A nanobody against dehydrogenase/reductase 4, mutation by mutation

This site on dehydrogenase/reductase 4 poses a mixed chemical problem. Oily side chains from loops and helices offer a surface worth covering, but acidic residues, an arginine and exposed backbone groups run through it, and these need polar partners. The binder is a nanobody, a single antibody domain that reaches its target mostly through three loops, CDR1, CDR2 and CDR3. Every structure and every outcome below is computed, not measured. Residues are numbered sequentially along each chain, not by an antibody scheme.

Target, dehydrogenase/reductase 4: MWGKLRKLHGGIDILVSNAAVNPFFGNLMDVTEEVWDKILDINVKATALMTKAVVPEMEKRGGGSVVIVASIAAYTPFPGLGPYNVSKTALLGLGKNLAIELAHSNIRVNCLAPGIIKTNFSQVLWMDKAREETLKEAMRIRRLGTPEDCAGIVSFLCSEDASYITGETVTVAGGAPSRL
Starting nanobody: EVQLVESGGGLVEAGGSLRLSCVASGLTAGILGMAWFRQVPGQEREFVSHILWNSGKTYYADSVKGRFTISRDNAKNAMYLQMNELKPDDTAVYYCAALAITVDSDGFLTLSDFWGQGTQVTVSS

In the starting model, L109 in CDR3 packs against target I72, F78, Y84 and I116 and pairs backbone to backbone with I117. CDR2 faces the acidic side of the site, where S55 and Y59 hydrogen-bond to target E137 and E133. CDR1 lays L27 against F25 and L32 against A138. This design is the first incumbent.

The first mutant carries two CDR3 mutations, T110P and D113N. In the incumbent, the T110 side chain hydrogen-bonds to the backbone of target I117, while D113 only grazes S122 and V124. Summary for T110P with D113N: a large predicted setback, so the incumbent stays. The model places neither new residue dependably. Proline lacks threonine's hydroxyl, which probably contributes, but D113N's share is unknown.

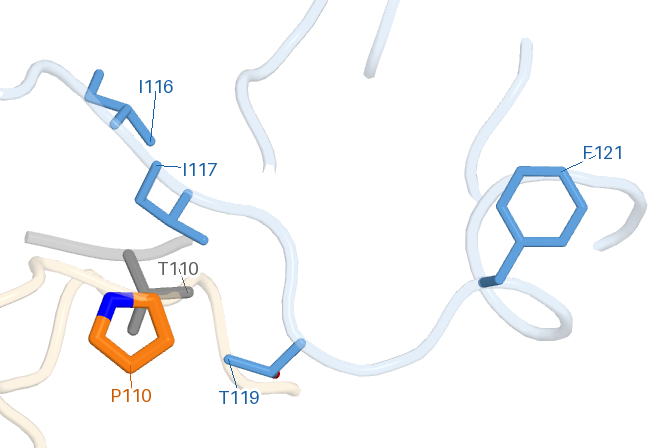
Close-up of T110P, with the old side chain gray, the new one orange and target residues I116, I117, T119 and F121 blue. Each close-up shows one of several predicted models, with close polar atoms joined by dashes; the text follows the consensus of the predictions, so the two can differ.

The next mutant has one CDR2 mutation, H50L. H50 packs on target W126 and A130. With H50L, the predicted affinity stays where it was, and the incumbent is kept. L50 holds A130 but loses W126, while binder F37 and D113 gain M127 and L99 gains A130. The histidine makes no hydrogen bond in this pose, so a nonpolar replacement probably costs little.

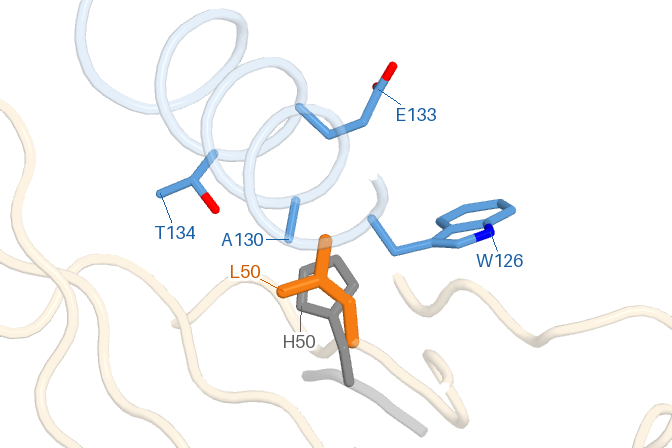
Close-up of H50L with target residues W126, A130, E133 and T134.

Two CDR3 mutations follow, D106Y and F108I. The D106 side chain hydrogen-bonds to the backbone of target M1, and F108 packs on P114 and I117. Swapping in both is predicted to leave the binder a weaker binder of the target, and neither is kept. Y106 hydrogen-bonds to K4 and packs on it, but I108 reaches only I117. Elsewhere, E1 loses its backbone pairing with F25, and L27 loses G26 and G80. Isoleucine is smaller than phenylalanine and has no ring, which may leave P114 uncovered.

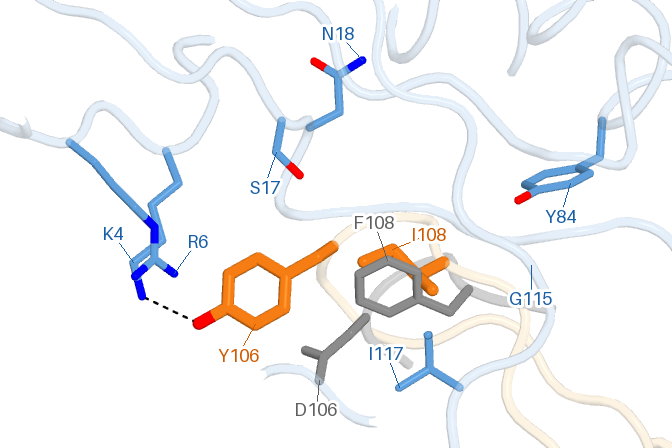
Close-up of D106Y and F108I with target residues K4, R6, S17, N18, Y84, G115 and I117.

Another mutant joins Y59S in CDR2 to L109R in CDR3. Y59 packs on target E133 and hydrogen-bonds to it; L109 sits among I72, F78, Y84 and I116 and pairs with the I117 backbone. Summary for Y59S with L109R: a large predicted setback, and the incumbent stands. Neither new side chain has a dependable position. Arginine's charge is probably a poor match for such oily surroundings, though losing the tyrosine may also matter.

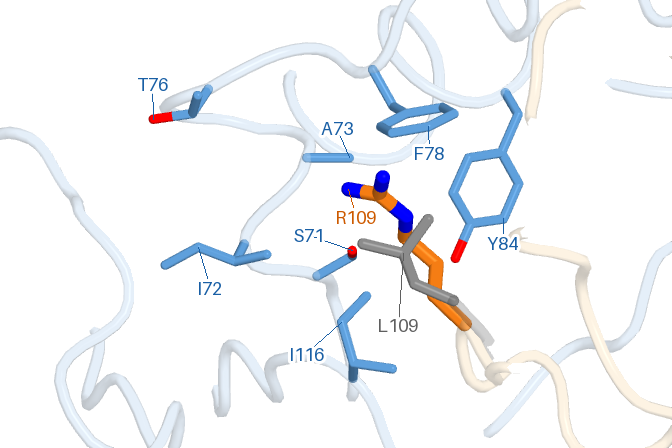
Close-up of L109R with target residues S71, I72, A73, T76, F78, Y84 and I116.

L111P is a single mutation late in CDR3, where L111 packs on target L135 and L144. With L111P, the predicted affinity rises, and P111 enters the incumbent. It keeps both leucines and adds I116. Binder V2 now meets F25, and D113 forms a salt bridge with R131. Proline is still nonpolar, which suits its neighbors, but the contacts don't show which gain matters most.

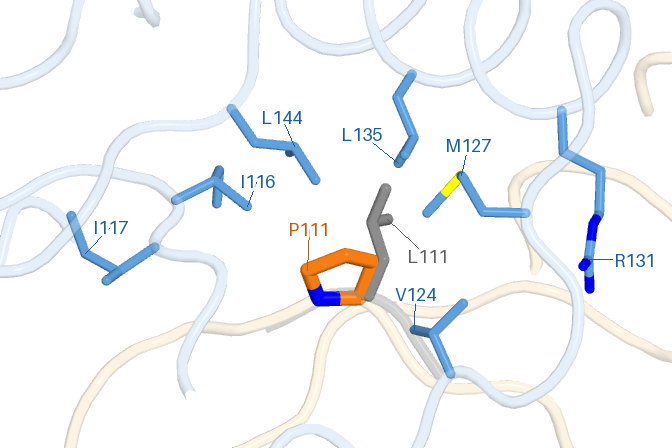
Close-up of L111P with target residues I116, I117, V124, M127, R131, L135 and L144.

The next mutant pairs G33A in CDR1 with F114H in CDR3. G33 just grazes target T134, and F114 packs on F25. Swapping in the pair is predicted to leave the binder a weaker binder of the target, so both are dropped. A33 touches W126, as do binder A35 and A97, but H114 finds no steady partner. V2 loses F25, and D113 gives up its salt bridge with R131 and packs on V124. Histidine is more polar than phenylalanine and may suit F25 less well; the pair leaves G33A's part unresolved.

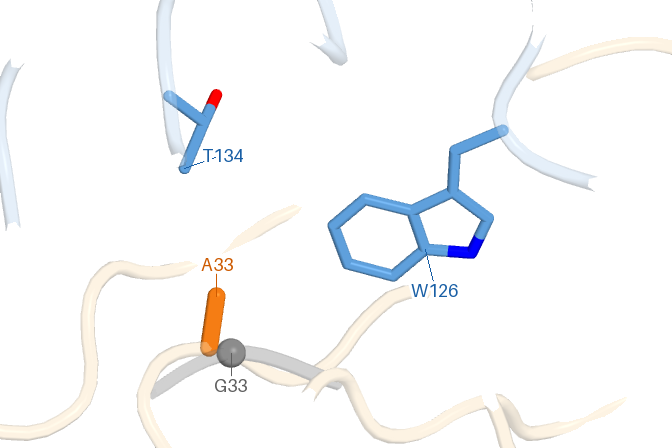
Close-up of G33A with target residues W126 and T134.

F108Y and L109P come together in CDR3. F108 still covers target P114 and I117, and L109 still fills the space by I72, F78, Y84 and I116. Summary for F108Y with L109P: a predicted setback, and the incumbent is unchanged. Y108 keeps its contacts and adds T119. P109 keeps F78, Y84 and the backbone pairing with I117 but loses I72 and I116, perhaps because its side chain is smaller than leucine's.

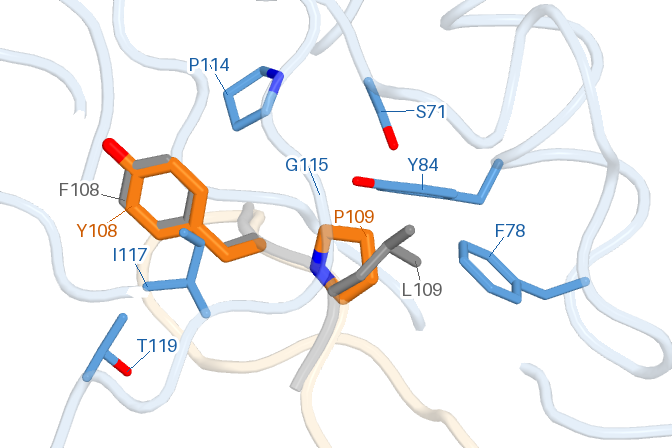
Close-up of F108Y and L109P with target residues S71, F78, Y84, P114, G115, I117 and T119.

The following mutant combines P111L and S112P, neighbors in CDR3. P111 packs on target I116, L135 and L144, while S112 has no steady contact. With the two together, the predicted affinity falls, and P111 and S112 remain. L111 holds only L144, and P112 touches nothing steadily. E1 and V2 both lose F25, and L27 loses G26. P111L restores the starting residue, so undoing the earlier gain may account for the drop, though S112P could contribute.

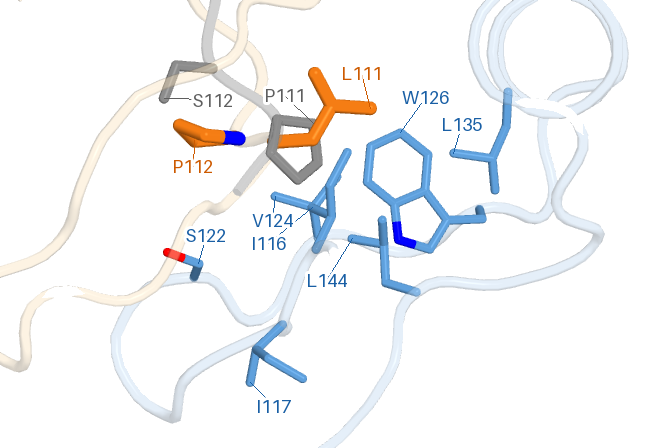
Close-up of P111L and S112P with target residues I116, I117, S122, V124, W126, L135 and L144.

G33R in CDR1 and H50K in CDR2 each bring in a positive charge. G33 grazes target T134; H50, in the current incumbent, packs on R131 and hydrogen-bonds to T134. Swapping in both is predicted to leave the binder a weaker binder of the target, and they are set aside. The binder now sits differently on the target. R33 forms a salt bridge with D13 but lies close to R61, and K50 has no steady contact. Repulsion between like charges is a plausible cause.

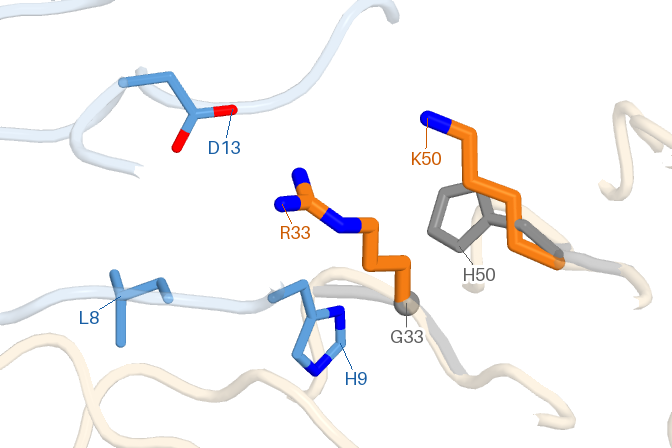
Close-up of G33R and H50K, the old binder laid onto the new pose, with target residues L8, H9 and D13.

Next come two aromatic replacements, L32Y in CDR1 and L99F in CDR3. L32 packs on target A138 and M139, and L99 on T134 and L135. Summary for L32Y with L99F: a predicted improvement, and both join the incumbent. Y32 keeps its contacts and adds L135. F99 keeps T134 and trades L135 for M127, A130 and R131. Binder I101 picks up L135, while T102 loses F25. The larger aromatic side chains probably cover more surface, but the pair doesn't show how the gain divides.

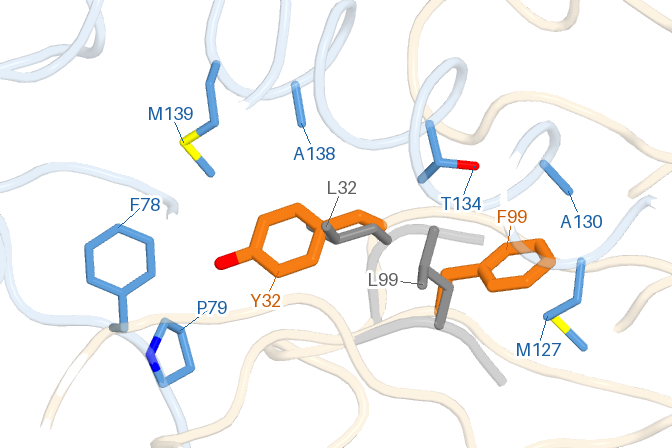
Close-up of L32Y and L99F with target residues F78, P79, M127, A130, T134, A138 and M139.

The next mutant carries N54L in CDR2 and D106I in CDR3. N54's backbone hydrogen-bonds to target E137, and D106 grazes S17, N18 and A20. With both in place, the predicted affinity falls, and neither is adopted. L54 keeps the backbone bond and packs on E137, while I106 grazes only N18. Y32 gains a hydrogen bond to the backbone of R131 but loses M139, and H50 and T110 lose their bonds to T134 and T119. A nonpolar leucine against a charged glutamate may be a poor match.

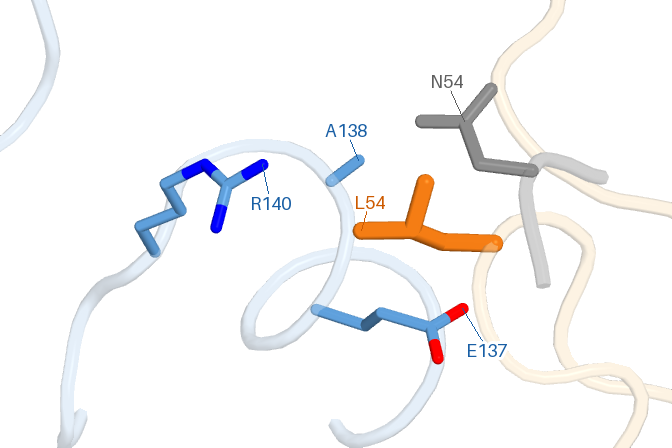
Close-up of N54L with target residues E137, A138 and R140.

D106I returns, now with D113N. D106 makes the same grazing contacts, and D113 packs on target M127 and forms a salt bridge with R131. Swapping in this pair is predicted to leave the binder a stronger binder of the target, and both mutations are carried forward. I106 grazes N18, A19 and A20; N113 keeps M127 and hydrogen-bonds to R131 in place of the salt bridge. Changes this small don't explain the gain. They do make N54L the likelier culprit in the previous mutant.

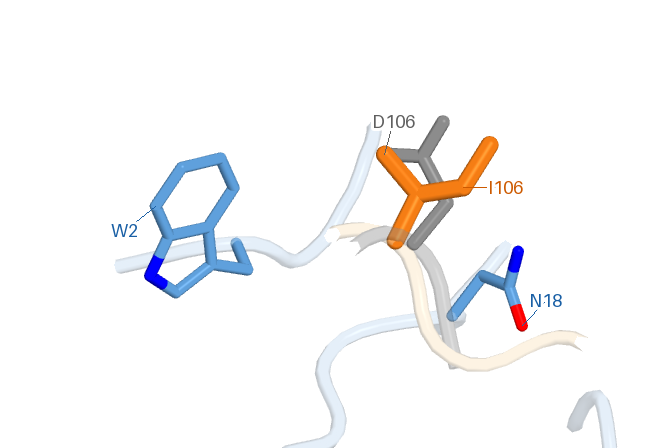
Close-up of D106I with target residues W2 and N18.

I106F and T110V are tried together in CDR3. I106 makes only grazing contacts. T110 hydrogen-bonds to target T119 and to the backbone of I117 and T119, and packs on N120. Summary for I106F with T110V: a large predicted setback, so I106 and T110 stay. F106 still only grazes N18 and A20, and V110 merely brushes I116, I117 and T119. Valine is close to threonine in size but has no hydroxyl, so the lost hydrogen bonds are the likely cost.

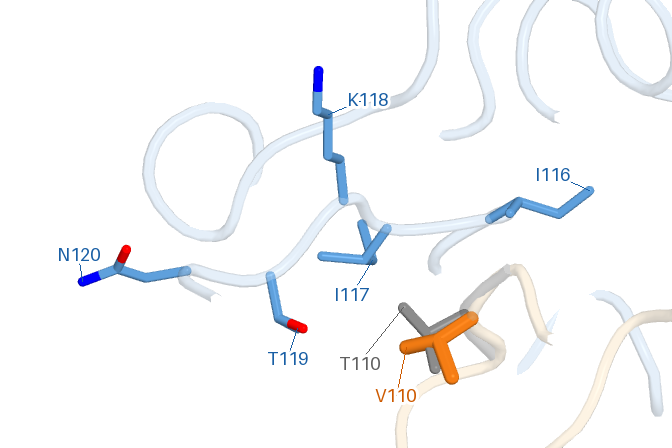
Close-up of T110V with target residues I116, I117, K118, T119 and N120.

L27Q and Y32G both fall in CDR1. L27 packs on target F25, G26 and G80, and Y32 on L135, A138 and M139. With the two together, the predicted affinity falls a long way, and the incumbent holds. The binder shifts on the target. Q27 keeps F25 and G26, but G32 has no steady contact. Glycine has no side chain with which to cover those residues, a likely part of the loss.

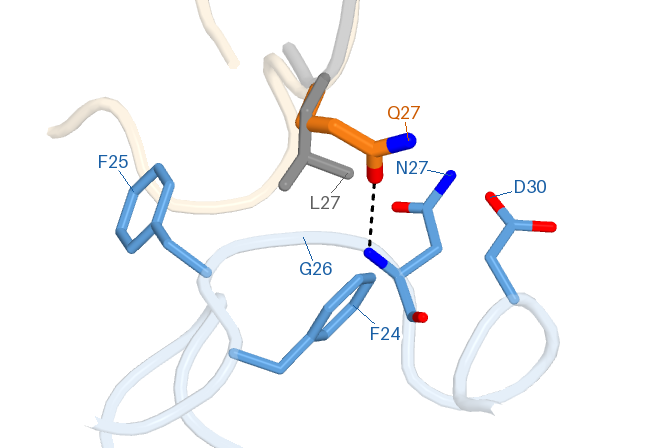
Close-up of L27Q, the old binder laid onto the new pose, with target residues F24, F25, G26, N27 and D30.

Y32S is paired with H50Y in CDR2. Y32 has the contacts just described, and H50 packs on target A130 and hydrogen-bonds to T134. Swapping in both is predicted to leave the binder a far weaker binder of the target, and neither is kept. S32 has no steady contact and Y50 only grazes T134. Nearby, L52 loses E133, and W53 and N54 lose their backbone bonds to E137. Serine is probably too small and polar for the place Y32 fills.

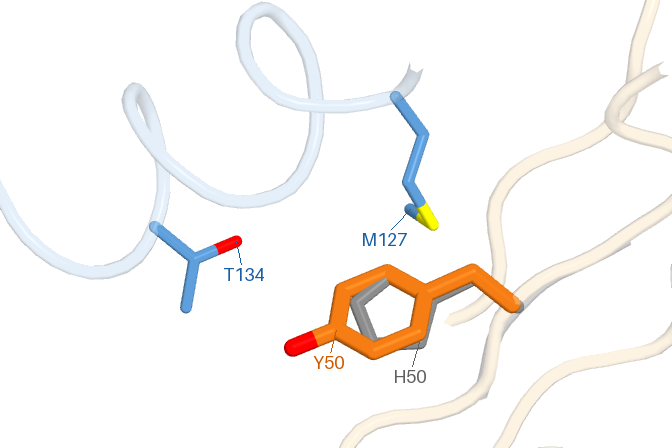
Close-up of H50Y, the old binder laid onto the new pose, with target residues M127 and T134.

Y32S is then tested alone, against the same tyrosine contacts. Summary for Y32S: a large predicted setback, and Y32 stays. S32 just grazes T134, L135 and A138, though L52 gains T134. The loss of a large aromatic side chain is the likely reason. Since this mutation is costly by itself, the previous result says little about H50Y.

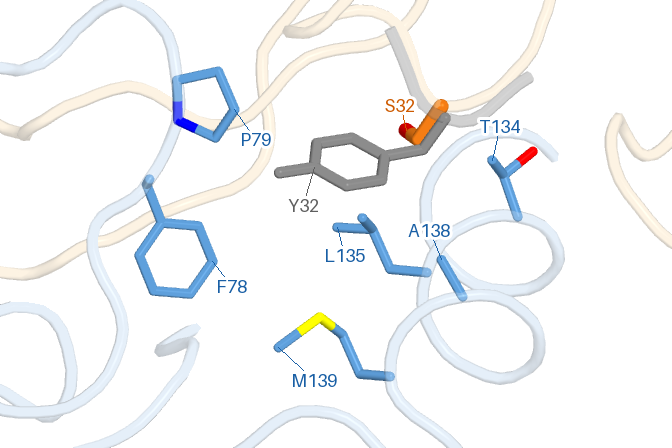
Close-up of Y32S with target residues F78, P79, T134, L135, A138 and M139.

Another mutant combines G107L and F108S in CDR3. G107's backbone hydrogen-bonds to target Y84, and F108 packs on P114 and I117. With the pair, the predicted affinity drops sharply, and neither is accepted. L107 keeps the bond and packs on N18, but S108 reaches only I117. L52 trades E133 for T134, and W53 and N54 lose their backbone bonds to E137. Serine, small and polar, probably covers this oily patch poorly, though G107L may share the blame.

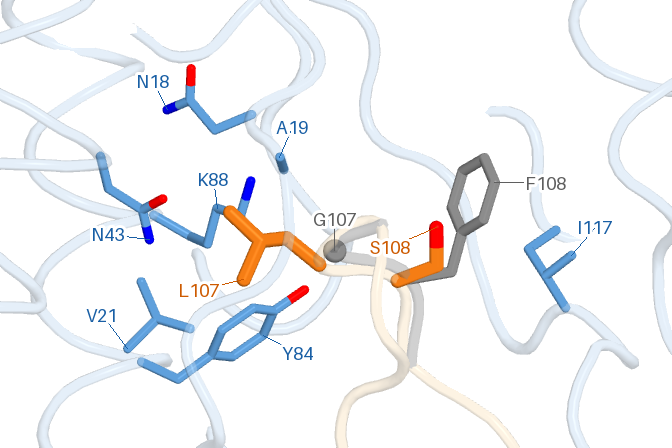
Close-up of G107L and F108S with target residues N18, A19, V21, N43, Y84, K88 and I117.

The best design overall is therefore the incumbent carrying L32Y, L99F, D106I, L111P and D113N. It is predicted to bind far better than the start, though whether it binds at all is unknown.

Final nanobody: EVQLVESGGGLVEAGGSLRLSCVASGLTAGIYGMAWFRQVPGQEREFVSHILWNSGKTYYADSVKGRFTISRDNAKNAMYLQMNELKPDDTAVYYCAAFAITVDSIGFLTPSNFWGQGTQVTVSS

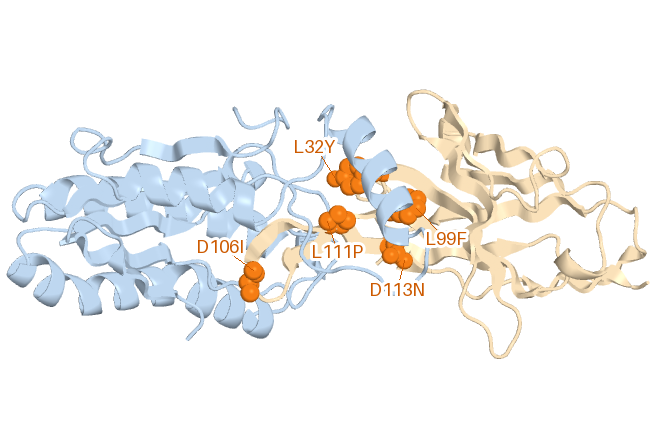
The whole final complex, target pale blue and binder pale orange, with the side chains that differ from the start as orange spheres.

The predictions favor a binder that covers the oily parts of this target and keeps its polar partners. Position 32 has the clearest evidence: a large aromatic side chain against L135, A138 and M139, not serine. Phenylalanine at 99 arrived with that tyrosine, so its own value is untested. Proline at 111 improved the design alone. Position 109 appears to want leucine's bulk among I72, F78, Y84 and I116, and 108 an aromatic residue over P114 and I117, but every change at either came with another. Position 110 seems to need threonine's hydroxyl for I117 and T119; both mutants without it fared much worse, each with a companion mutation. Asparagine at 113 can hydrogen-bond to R131, and CDR2 should keep its hydrogen bonds to E133 and E137. Position 50 accepted leucine in the starting design, but that says little about larger or charged residues there. The things to avoid are small or polar side chains where oily contacts are needed, a charge at 109, and, more tentatively, added positive charge near R61 and R131.